Mutating an Antibody Fv Against a Bacterial Protein

The target is a bacterial release factor glutamine methyltransferase N-terminal domain-containing protein.

Target sequence, possibly a single domain: MEPIARTIQLLATRITSEGFGDDSLDLLVIAHAARDLHVNEILVQVMVDDHEPEVARERAFAVVARTICAASDRHRTLEEPVERPLVTAC

Starting heavy (HC) and light (LC) chains, each numbered sequentially: VH: EVQLVQSGAEVKKPGSSVKVSCKASGGSFSNFAYSWVRQAPGQGLEWMGGINLILDLINYAQKFQGRVTITADESTSTAYMELSSLRSEDTAVYYCARSVTHTWAFDIWGQGTLVTVSS VL: NFMLTQPHSVSESPGKTVTISCTRSSGDISKGYVYWYQQRPGSAPTTVIYRNTNRPSGVPDRFSGSIDSSSNSASLTISGLKTEDEADYYCQSSSKSTPYAVFGGGTKLTVL

Folding the sequences together gives this model.
């Protein structure tokens, strides 16, 4: 599992059970990867801003995570199993 | 220059519905959130709900849940608010307002639409 | 859920400074952004402060916003008060756990 995919999976698991905490280092790593993929900057800014409502941050994280994981999956064969985008993505 | 232009004033009977439009110009419609805020005569501002097009989220204030429907048509850059089962207490100016995020930083407001509910 | 409480009215003389308070009933005001809107009679609101302390382009620097965590409140301060500042002023915020926009009740500013 690539390091970014592991970070996304660990963070998604914790956000699902506990919500956003002090995740600034992990979110910065994800934000950097997202910007390299030219994800909409508004999504990245919402995801990393702890003044934004939690539901907005969770939605932004889900979109960012799906985009990063989809870029990874483009190198996989067409016969790969269908997986849920966020919880099982990477 | 970005503007929000709303549909004209309406006079409605109790029990009917109203649908107010809000057309955005001069910008990328789908990168924003659009909220509806009303103001009864002599009263303050009251948030009714909003649609965030970048996050694909729709939220309604609890007071209006079940009576308000907020939609958007990206092809015409237009947001809509429909309020059903109208009562005299729904007489107000209805504003649409744009924000960059779901956190309601309304940077642009429409001119307002007066809806009068009377028999 | 929470309420934002503002004074019903404030008044002050031209050239003086006025402060309009916005007190949050529950939860920590510093965990979300506070916005301030000016509304003149017959007009739509306009934003004078966003994200606690920032002024949009075209808003004079005599308008300032602040947060006071100890009193769980925000303030809009208008220095060098002008007769054109006479308007209703609303604060607005949202909770961290719900995306609802909550407005204060509004403050009528009179410039004597």
């Amino acid at each position: 599992m690539e390091p970014i995919a592991r970070t996304i999976q660990l963070l998604a698991t914790r956000i699902t059970s506990e919500g956003f905490g002090d995740d600034s280092l992990d979110l910065l790593v994800i934000a950097h990867a997202a910007r390299d993929l030219h994800v909409n900057e508004i999504l990245v800014q919402v995801m990393v801003d702890d003044h934004e409502p939690e539901v907005a941050r969770e939605r932004a994280f889900a979109v960012v995570a799906r985009t990063i994981c989809a870029a990874s999956d483009r190198h996989r064969t067409l016969e790969e199993p269908v997986e849920r985008p966020l919880v099982t993505a990477c | 220059e970005v503007q929000l232009v709303q549909s004209g004033a309406e006079v409605k009977k109790p029990g009917s519905s109203v649908k107010v439009s809000c057309k955005a110009s001069g910008g990328s419609f789908s990168n924003f959130a659009y909220s509806w805020v009303r103001q009864a005569p002599g009263q303050g501002l009251e948030w009714m709900g909003g649609i965030n097009l970048i996050l694909d989220l729709i939220n309604y204030a609890q007071k209006f849940q079940g009576r308000v429907t907020i939609t958007a048509d990206e092809s015409t850059s237009t947001a809509y608010m429909e309020l059903s089962s109208l009562r005299s207490e729904d007489t107000a100016v209805y504003y649409c307002a744009r924000s960059v995020t779901h956190t309601w930083a309304f940077d642009i407001w429409g001119q307002g639409t007066l809806v009068t509910v009377s028999s | 859920n929470f309420m934002l409480t503002q004074p019903h009215s404030v008044s002050e003389s031209p050239g003086k400074t006025v402060t309009i308070s916005c007190t949050r009933s529950s939860g920590d005001i510093s965990k979300g952004y506070v916005y301030w809107y000016q509304q003149r009679p017959g007009s739509a609101p306009t934003t004078v402060i966003y994200r606690n302390t920032n002024r949009p382009s075209g808003v004079p620097d005599r308008f300032s916003g602040s947060i006071d965590s100890s009193s769980n409140s925000a303030s809009l301060t208008i220095s060098g008060l002008k007769t054109e500042d006479e308007a209703d002023y609303y604060c607005q915020s949202s909770s961290k756990s719900t995306p609802y926009a909550v407005f204060g009740g509004g403050t009528k500013l009179t410039v004597l």

All structures and binding changes described here are computed predictions, not experimental observations.

1. The first design changes N to S at HC position 31 and K to H at LC position 31. The asparagine grazes target N40 and I42, and the lysine target D50 and H51. For binding, the pair is predicted to be harmful. The complex cannot be modelled reliably, so the cause is unclear, and the starting antibody remains the parent sequence.

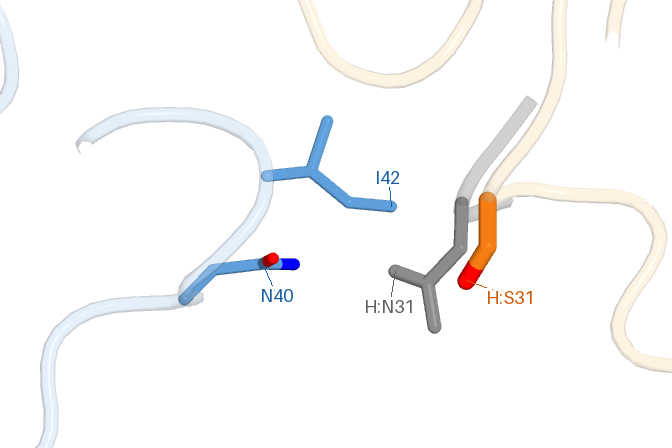
N to S at HC position 31 beside target N40 and I42, with the old side chain gray, the new orange and the target blue. The close-ups each come from a single predicted structure, whose polar contacts are dashed; a bond that most other predictions lack is treated as absent in the text.

2. Next come N to F at HC position 52, which has no stable contact, and S to Y at LC position 94, which brushes target P53. These mutations probably improve predicted binding, and both enter the parent sequence. LC Y94 rests against target P53 and hydrogen-bonds to the H51 backbone, while HC F52 finds no steady partner. The tyrosine seems the likelier contributor, though the pairing prevents assigning credit.

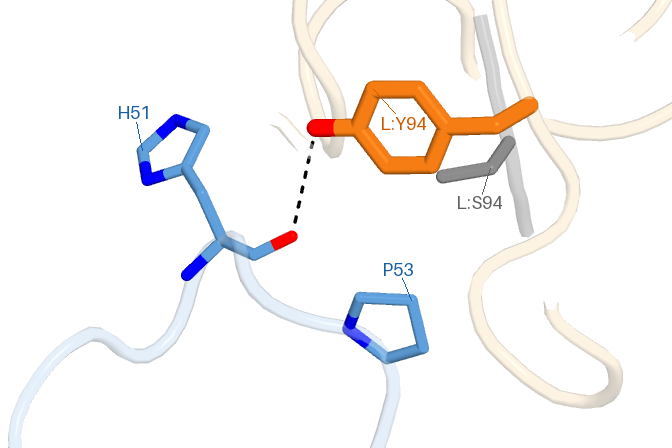
S to Y at LC position 94, with target H51 and P53.

3. V to I at HC position 100 accompanies K to A at LC position 96. The valine contacts target I42; the lysine touches target H51 and hydrogen-bonds to the D50 and E54 backbones. With these mutations, the modelled binder holds less firmly, and neither is kept. HC I100 loses I42, and LC A96 retains only the backbone bond to E54. Either loss could matter.

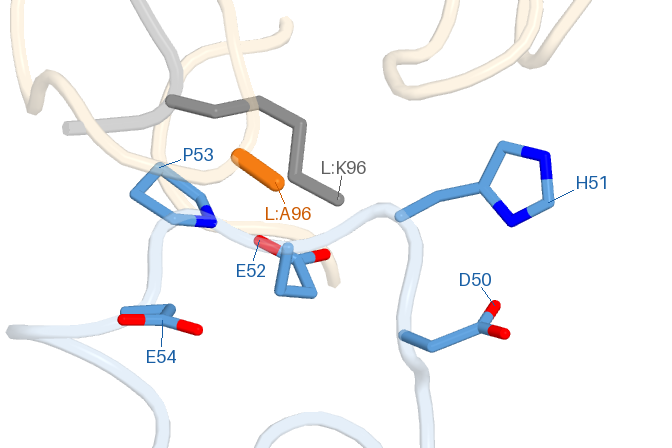
K to A at LC position 96, with target D50 through E54.

4. The mutation is S to G at LC position 30, where serine skims target H51. The predicted hold is tighter, so glycine joins the parent sequence. It makes no lasting contact, while HC H102 gains packing against target E52 and HC V100 eases away from target I42. Glycine's backbone freedom may let the loops settle differently.

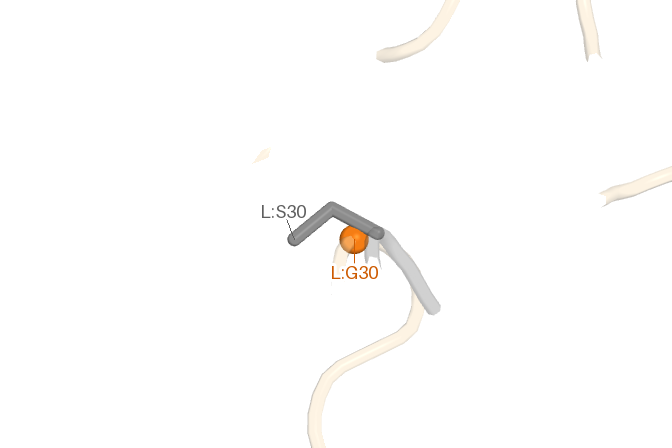
S to G at LC position 30, with no target residue near enough to show.

5. This design changes Y to W at LC position 33 and Y to I at LC position 94. The first tyrosine lies against target H51; the second bonds to its backbone and touches target P53. The computed effect on binding is harmful, and both tyrosines stay. LC W33 keeps H51 and adds a hydrogen bond to target D49. LC I94 keeps P53 but lacks a hydroxyl for the backbone bond, a possible cost.

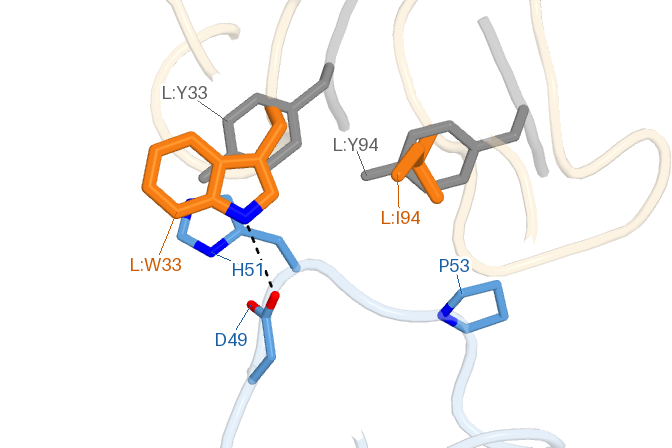
Y to W at LC position 33 and Y to I at LC position 94, with target D49, H51 and P53.

6. V to L at HC position 100 is paired with S to R at LC position 97. The old residues only graze target I42 and V55, respectively. The pair probably improves modelled binding and is carried forward. HC L100 packs against I42. LC R97 leans on V55, makes backbone hydrogen bonds with target E54 and V55, and forms salt bridges with target E54 and E58. Longer hydrophobic reach and complementary charge may both help.

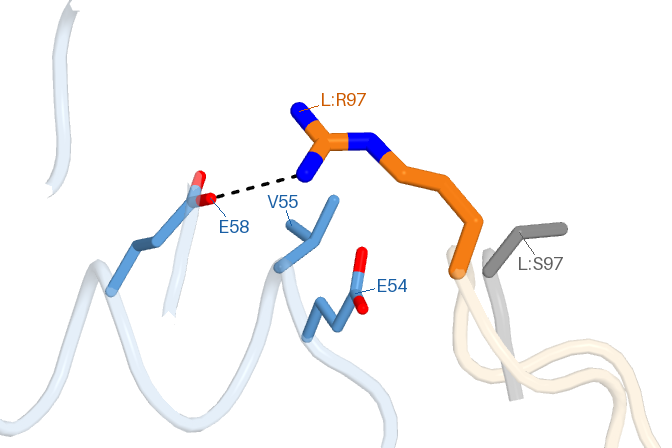
S to R at LC position 97, with target E54, V55 and E58.

7. Y to H at LC position 33 comes with T to N at LC position 98. The tyrosine contacts target H51, and the threonine brushes target P53 and V55. With these mutations, the binder is predicted to hold far less firmly, so the parent sequence stands. LC H33 still meets H51, LC N98 has no stable partner, and HC H102 loses its backbone bond to target E52. These small shifts hardly explain the drop.

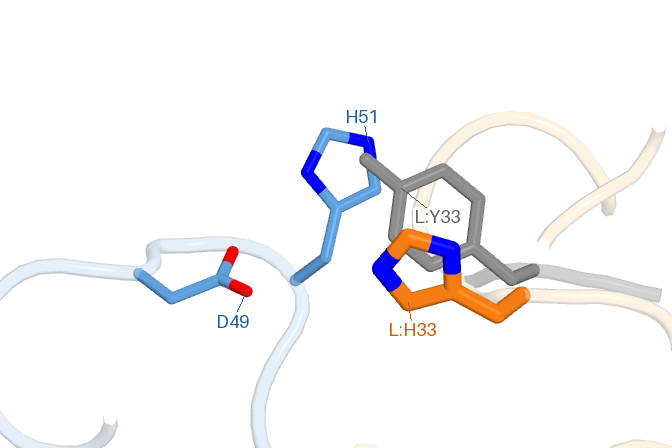
Y to H at LC position 33, with target D49 and H51.

8. The mutations are H to R at HC position 102 and K to W at LC position 96. The histidine hydrogen-bonds to target E52 and packs against it and P53; the lysine lies along target E54, bonded backbone to backbone. The expected hold is much looser, and both are discarded. HC R102 turns to target Q45, while LC W96 keeps only the backbone bond. Arginine may be too long for the histidine's niche.

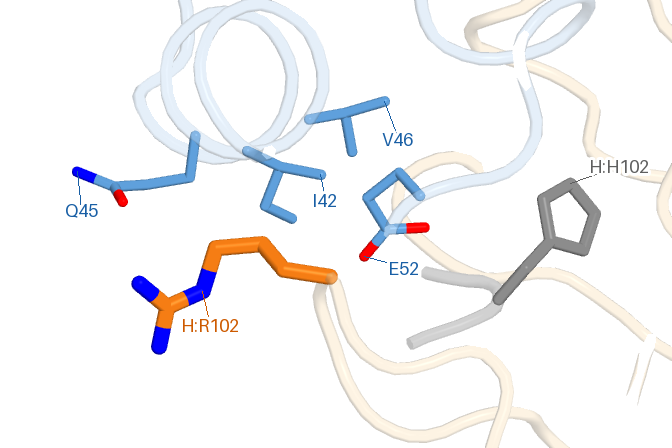
H to R at HC position 102, the old binder overlaid on the new pose, with target I42, Q45, V46 and E52.

9. This design changes T to D at HC position 103 and G to S at LC position 32. The threonine hydrogen-bonds to target D49 and E52 and contacts target H51, which the glycine skims. For predicted binding, the pair is very harmful and is dropped. LC S32 still skims H51, but HC D103 merely brushes E52, plausibly because the acidic side chains repel.

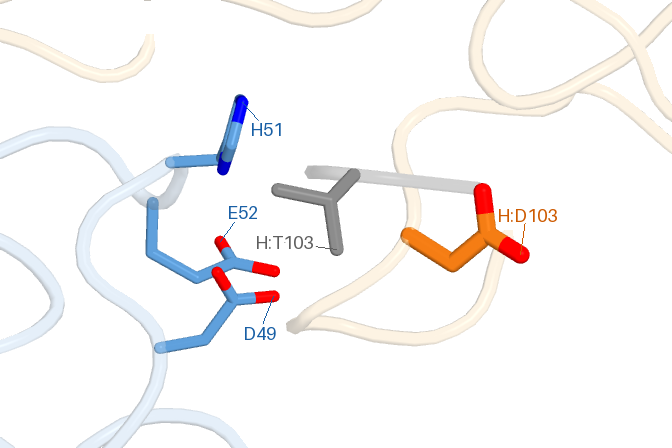
T to D at HC position 103, with target D49, H51 and E52.

10. L to N at HC position 100 replaces the leucine resting on target I42. This mutation is expected to impair binding severely, so leucine stays. Asparagine makes no stable contact, and HC F52, which meets I42 in the parent sequence, loses it too. A polar amide likely suits this hydrophobic patch poorly.

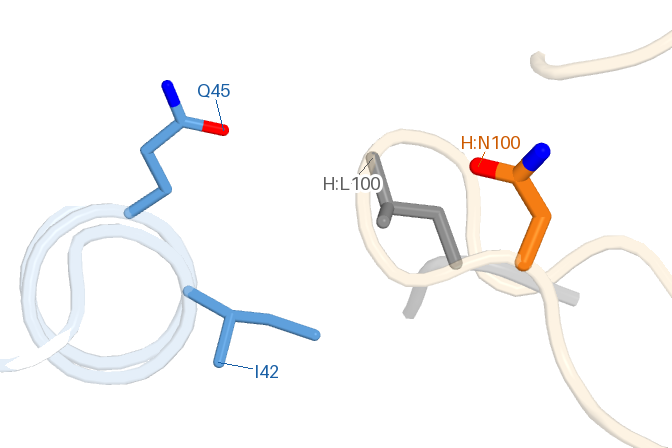
L to N at HC position 100, with target I42 and Q45.

11. R to T at LC position 97 accompanies P to T at LC position 99. The arginine engages target E54, V55 and E58, and the proline target P53. With both threonines, the modelled binder holds less firmly, and neither is retained. LC T99 contacts P53 and V55, but LC T97 disengages, suggesting that the lost salt bridges and backbone bonds matter.

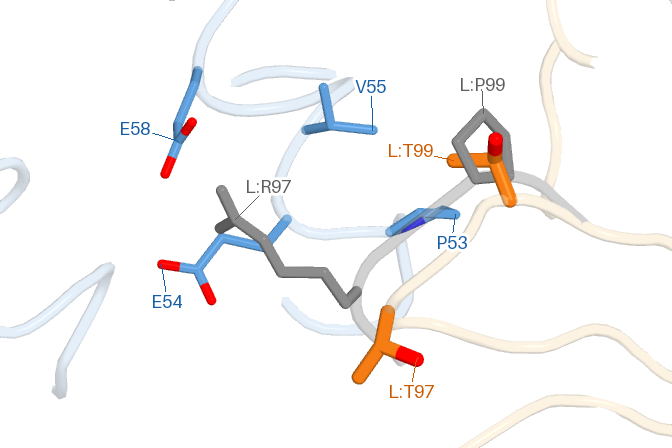
R to T at LC position 97 and P to T at LC position 99, with target P53, E54, V55 and E58.

12. The mutations are H to Y at HC position 102, which contacts target E52 and P53, and R to Y at LC position 97, which bridges target E54 and E58. The computed hold is far looser, leaving the parent sequence unchanged. HC Y102 touches target P53 and A56 and bonds to E52 only through its backbone, while LC Y97 lacks steady contacts. Lost bonds to the glutamates may be responsible.

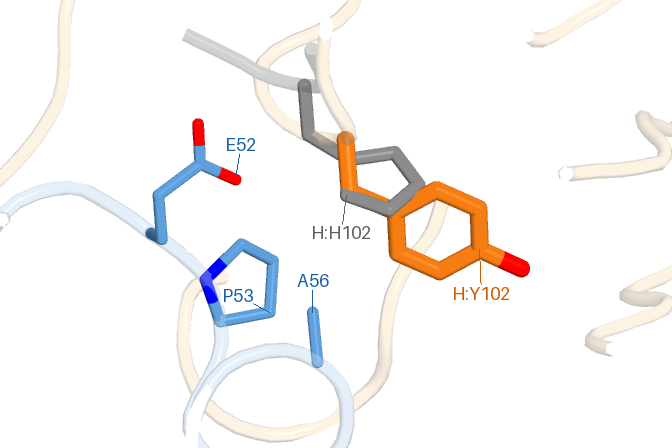
H to Y at HC position 102, with target E52, P53 and A56.

13. The same glutamate-contacting residues now change from H to K at HC position 102 and R to N at LC position 97. For binding, this is predicted to be very harmful, and neither is adopted. HC K102 lies against target Q45, V46 and E52 without hydrogen bonds, and LC N97 loses contact. Positive charge may not replace histidine's geometry, though the arginine's removal confounds that reading.

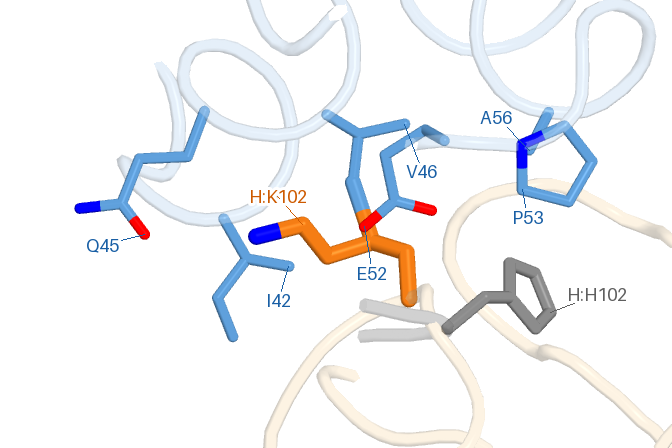
H to K at HC position 102, with target residues including Q45, V46 and E52.

14. Y to F at LC position 33 is combined with R to I at LC position 51. The tyrosine rests on target H51, and the arginine grazes target D49. The pair is expected to impair binding greatly and is set aside. LC F33 keeps H51, LC I51 has no stable contact, and HC H102 and T103 lose bonds to target E52 and D49, respectively. The old residues may support that HC loop or offset nearby negative charge.

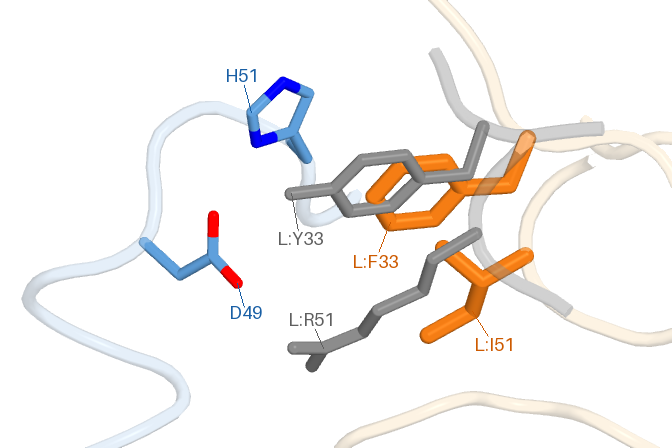
Y to F at LC position 33 and R to I at LC position 51, with target D49 and H51.

15. I to F at HC position 54 comes with R to Y at LC position 97. The isoleucine contacts target N40 and L43, and the arginine target E54, V55 and E58. With these mutations, the binder is predicted to hold much less firmly, and neither is kept. No trustworthy arrangement of the complex emerges, so contacts cannot explain the result.

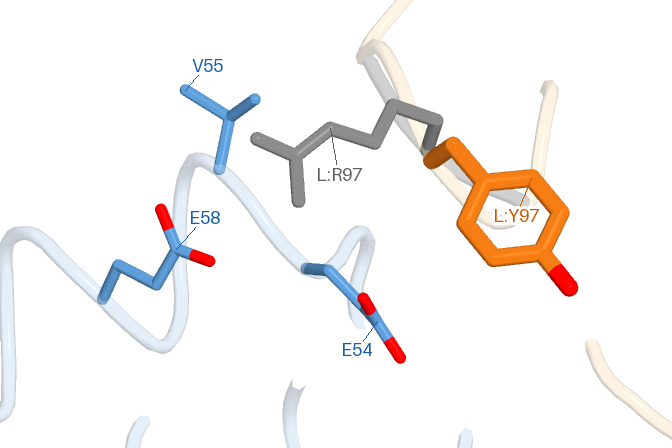
R to Y at LC position 97, with target E54, V55 and E58.

The best overall is design 6, carrying HC F52 and L100 with LC G30, Y94 and R97. Its predicted binding is far better than the starting antibody's, and its interface is modelled with moderate confidence.

Final sequence: VH: EVQLVQSGAEVKKPGSSVKVSCKASGGSFSNFAYSWVRQAPGQGLEWMGGIFLILDLINYAQKFQGRVTITADESTSTAYMELSSLRSEDTAVYYCARSLTHTWAFDIWGQGTLVTVSS VL: NFMLTQPHSVSESPGKTVTISCTRSSGDIGKGYVYWYQQRPGSAPTTVIYRNTNRPSGVPDRFSGSIDSSSNSASLTISGLKTEDEADYYCQSYSKRTPYAVFGGGTKLTVL

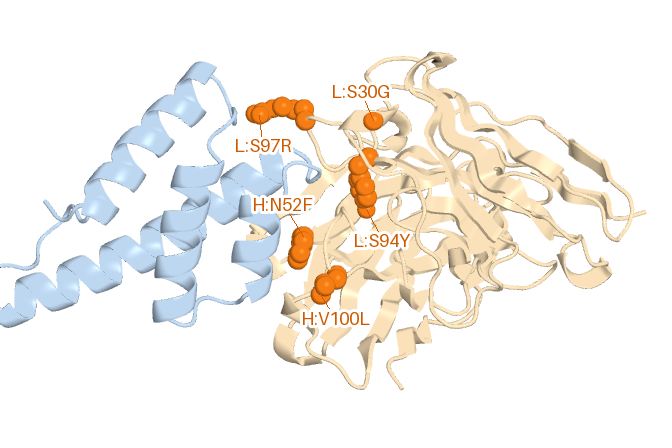
The final complex, with the target pale blue, the binder pale orange and mutated side chains as orange spheres.

The predictions favor hydrophobic cover for the target's helices: leucine at HC position 100 beside F52 on target I42, HC I54 on target L43, and HC L55 and L57 around target A56 and R59. Along the target loop from D49 to P53, they favor compact hydrogen-bonding residues at HC T101, H102 and T103, flanked by LC Y33 and Y94. Target E54 and E58 appear best matched by arginine at LC position 97, and glycine is preferred to serine at LC position 30.

They disfavor polar asparagine at HC position 100. On evidence from paired mutations only, they also discourage an acid at HC position 103 and replacing HC H102 or LC Y33, K96 or R97.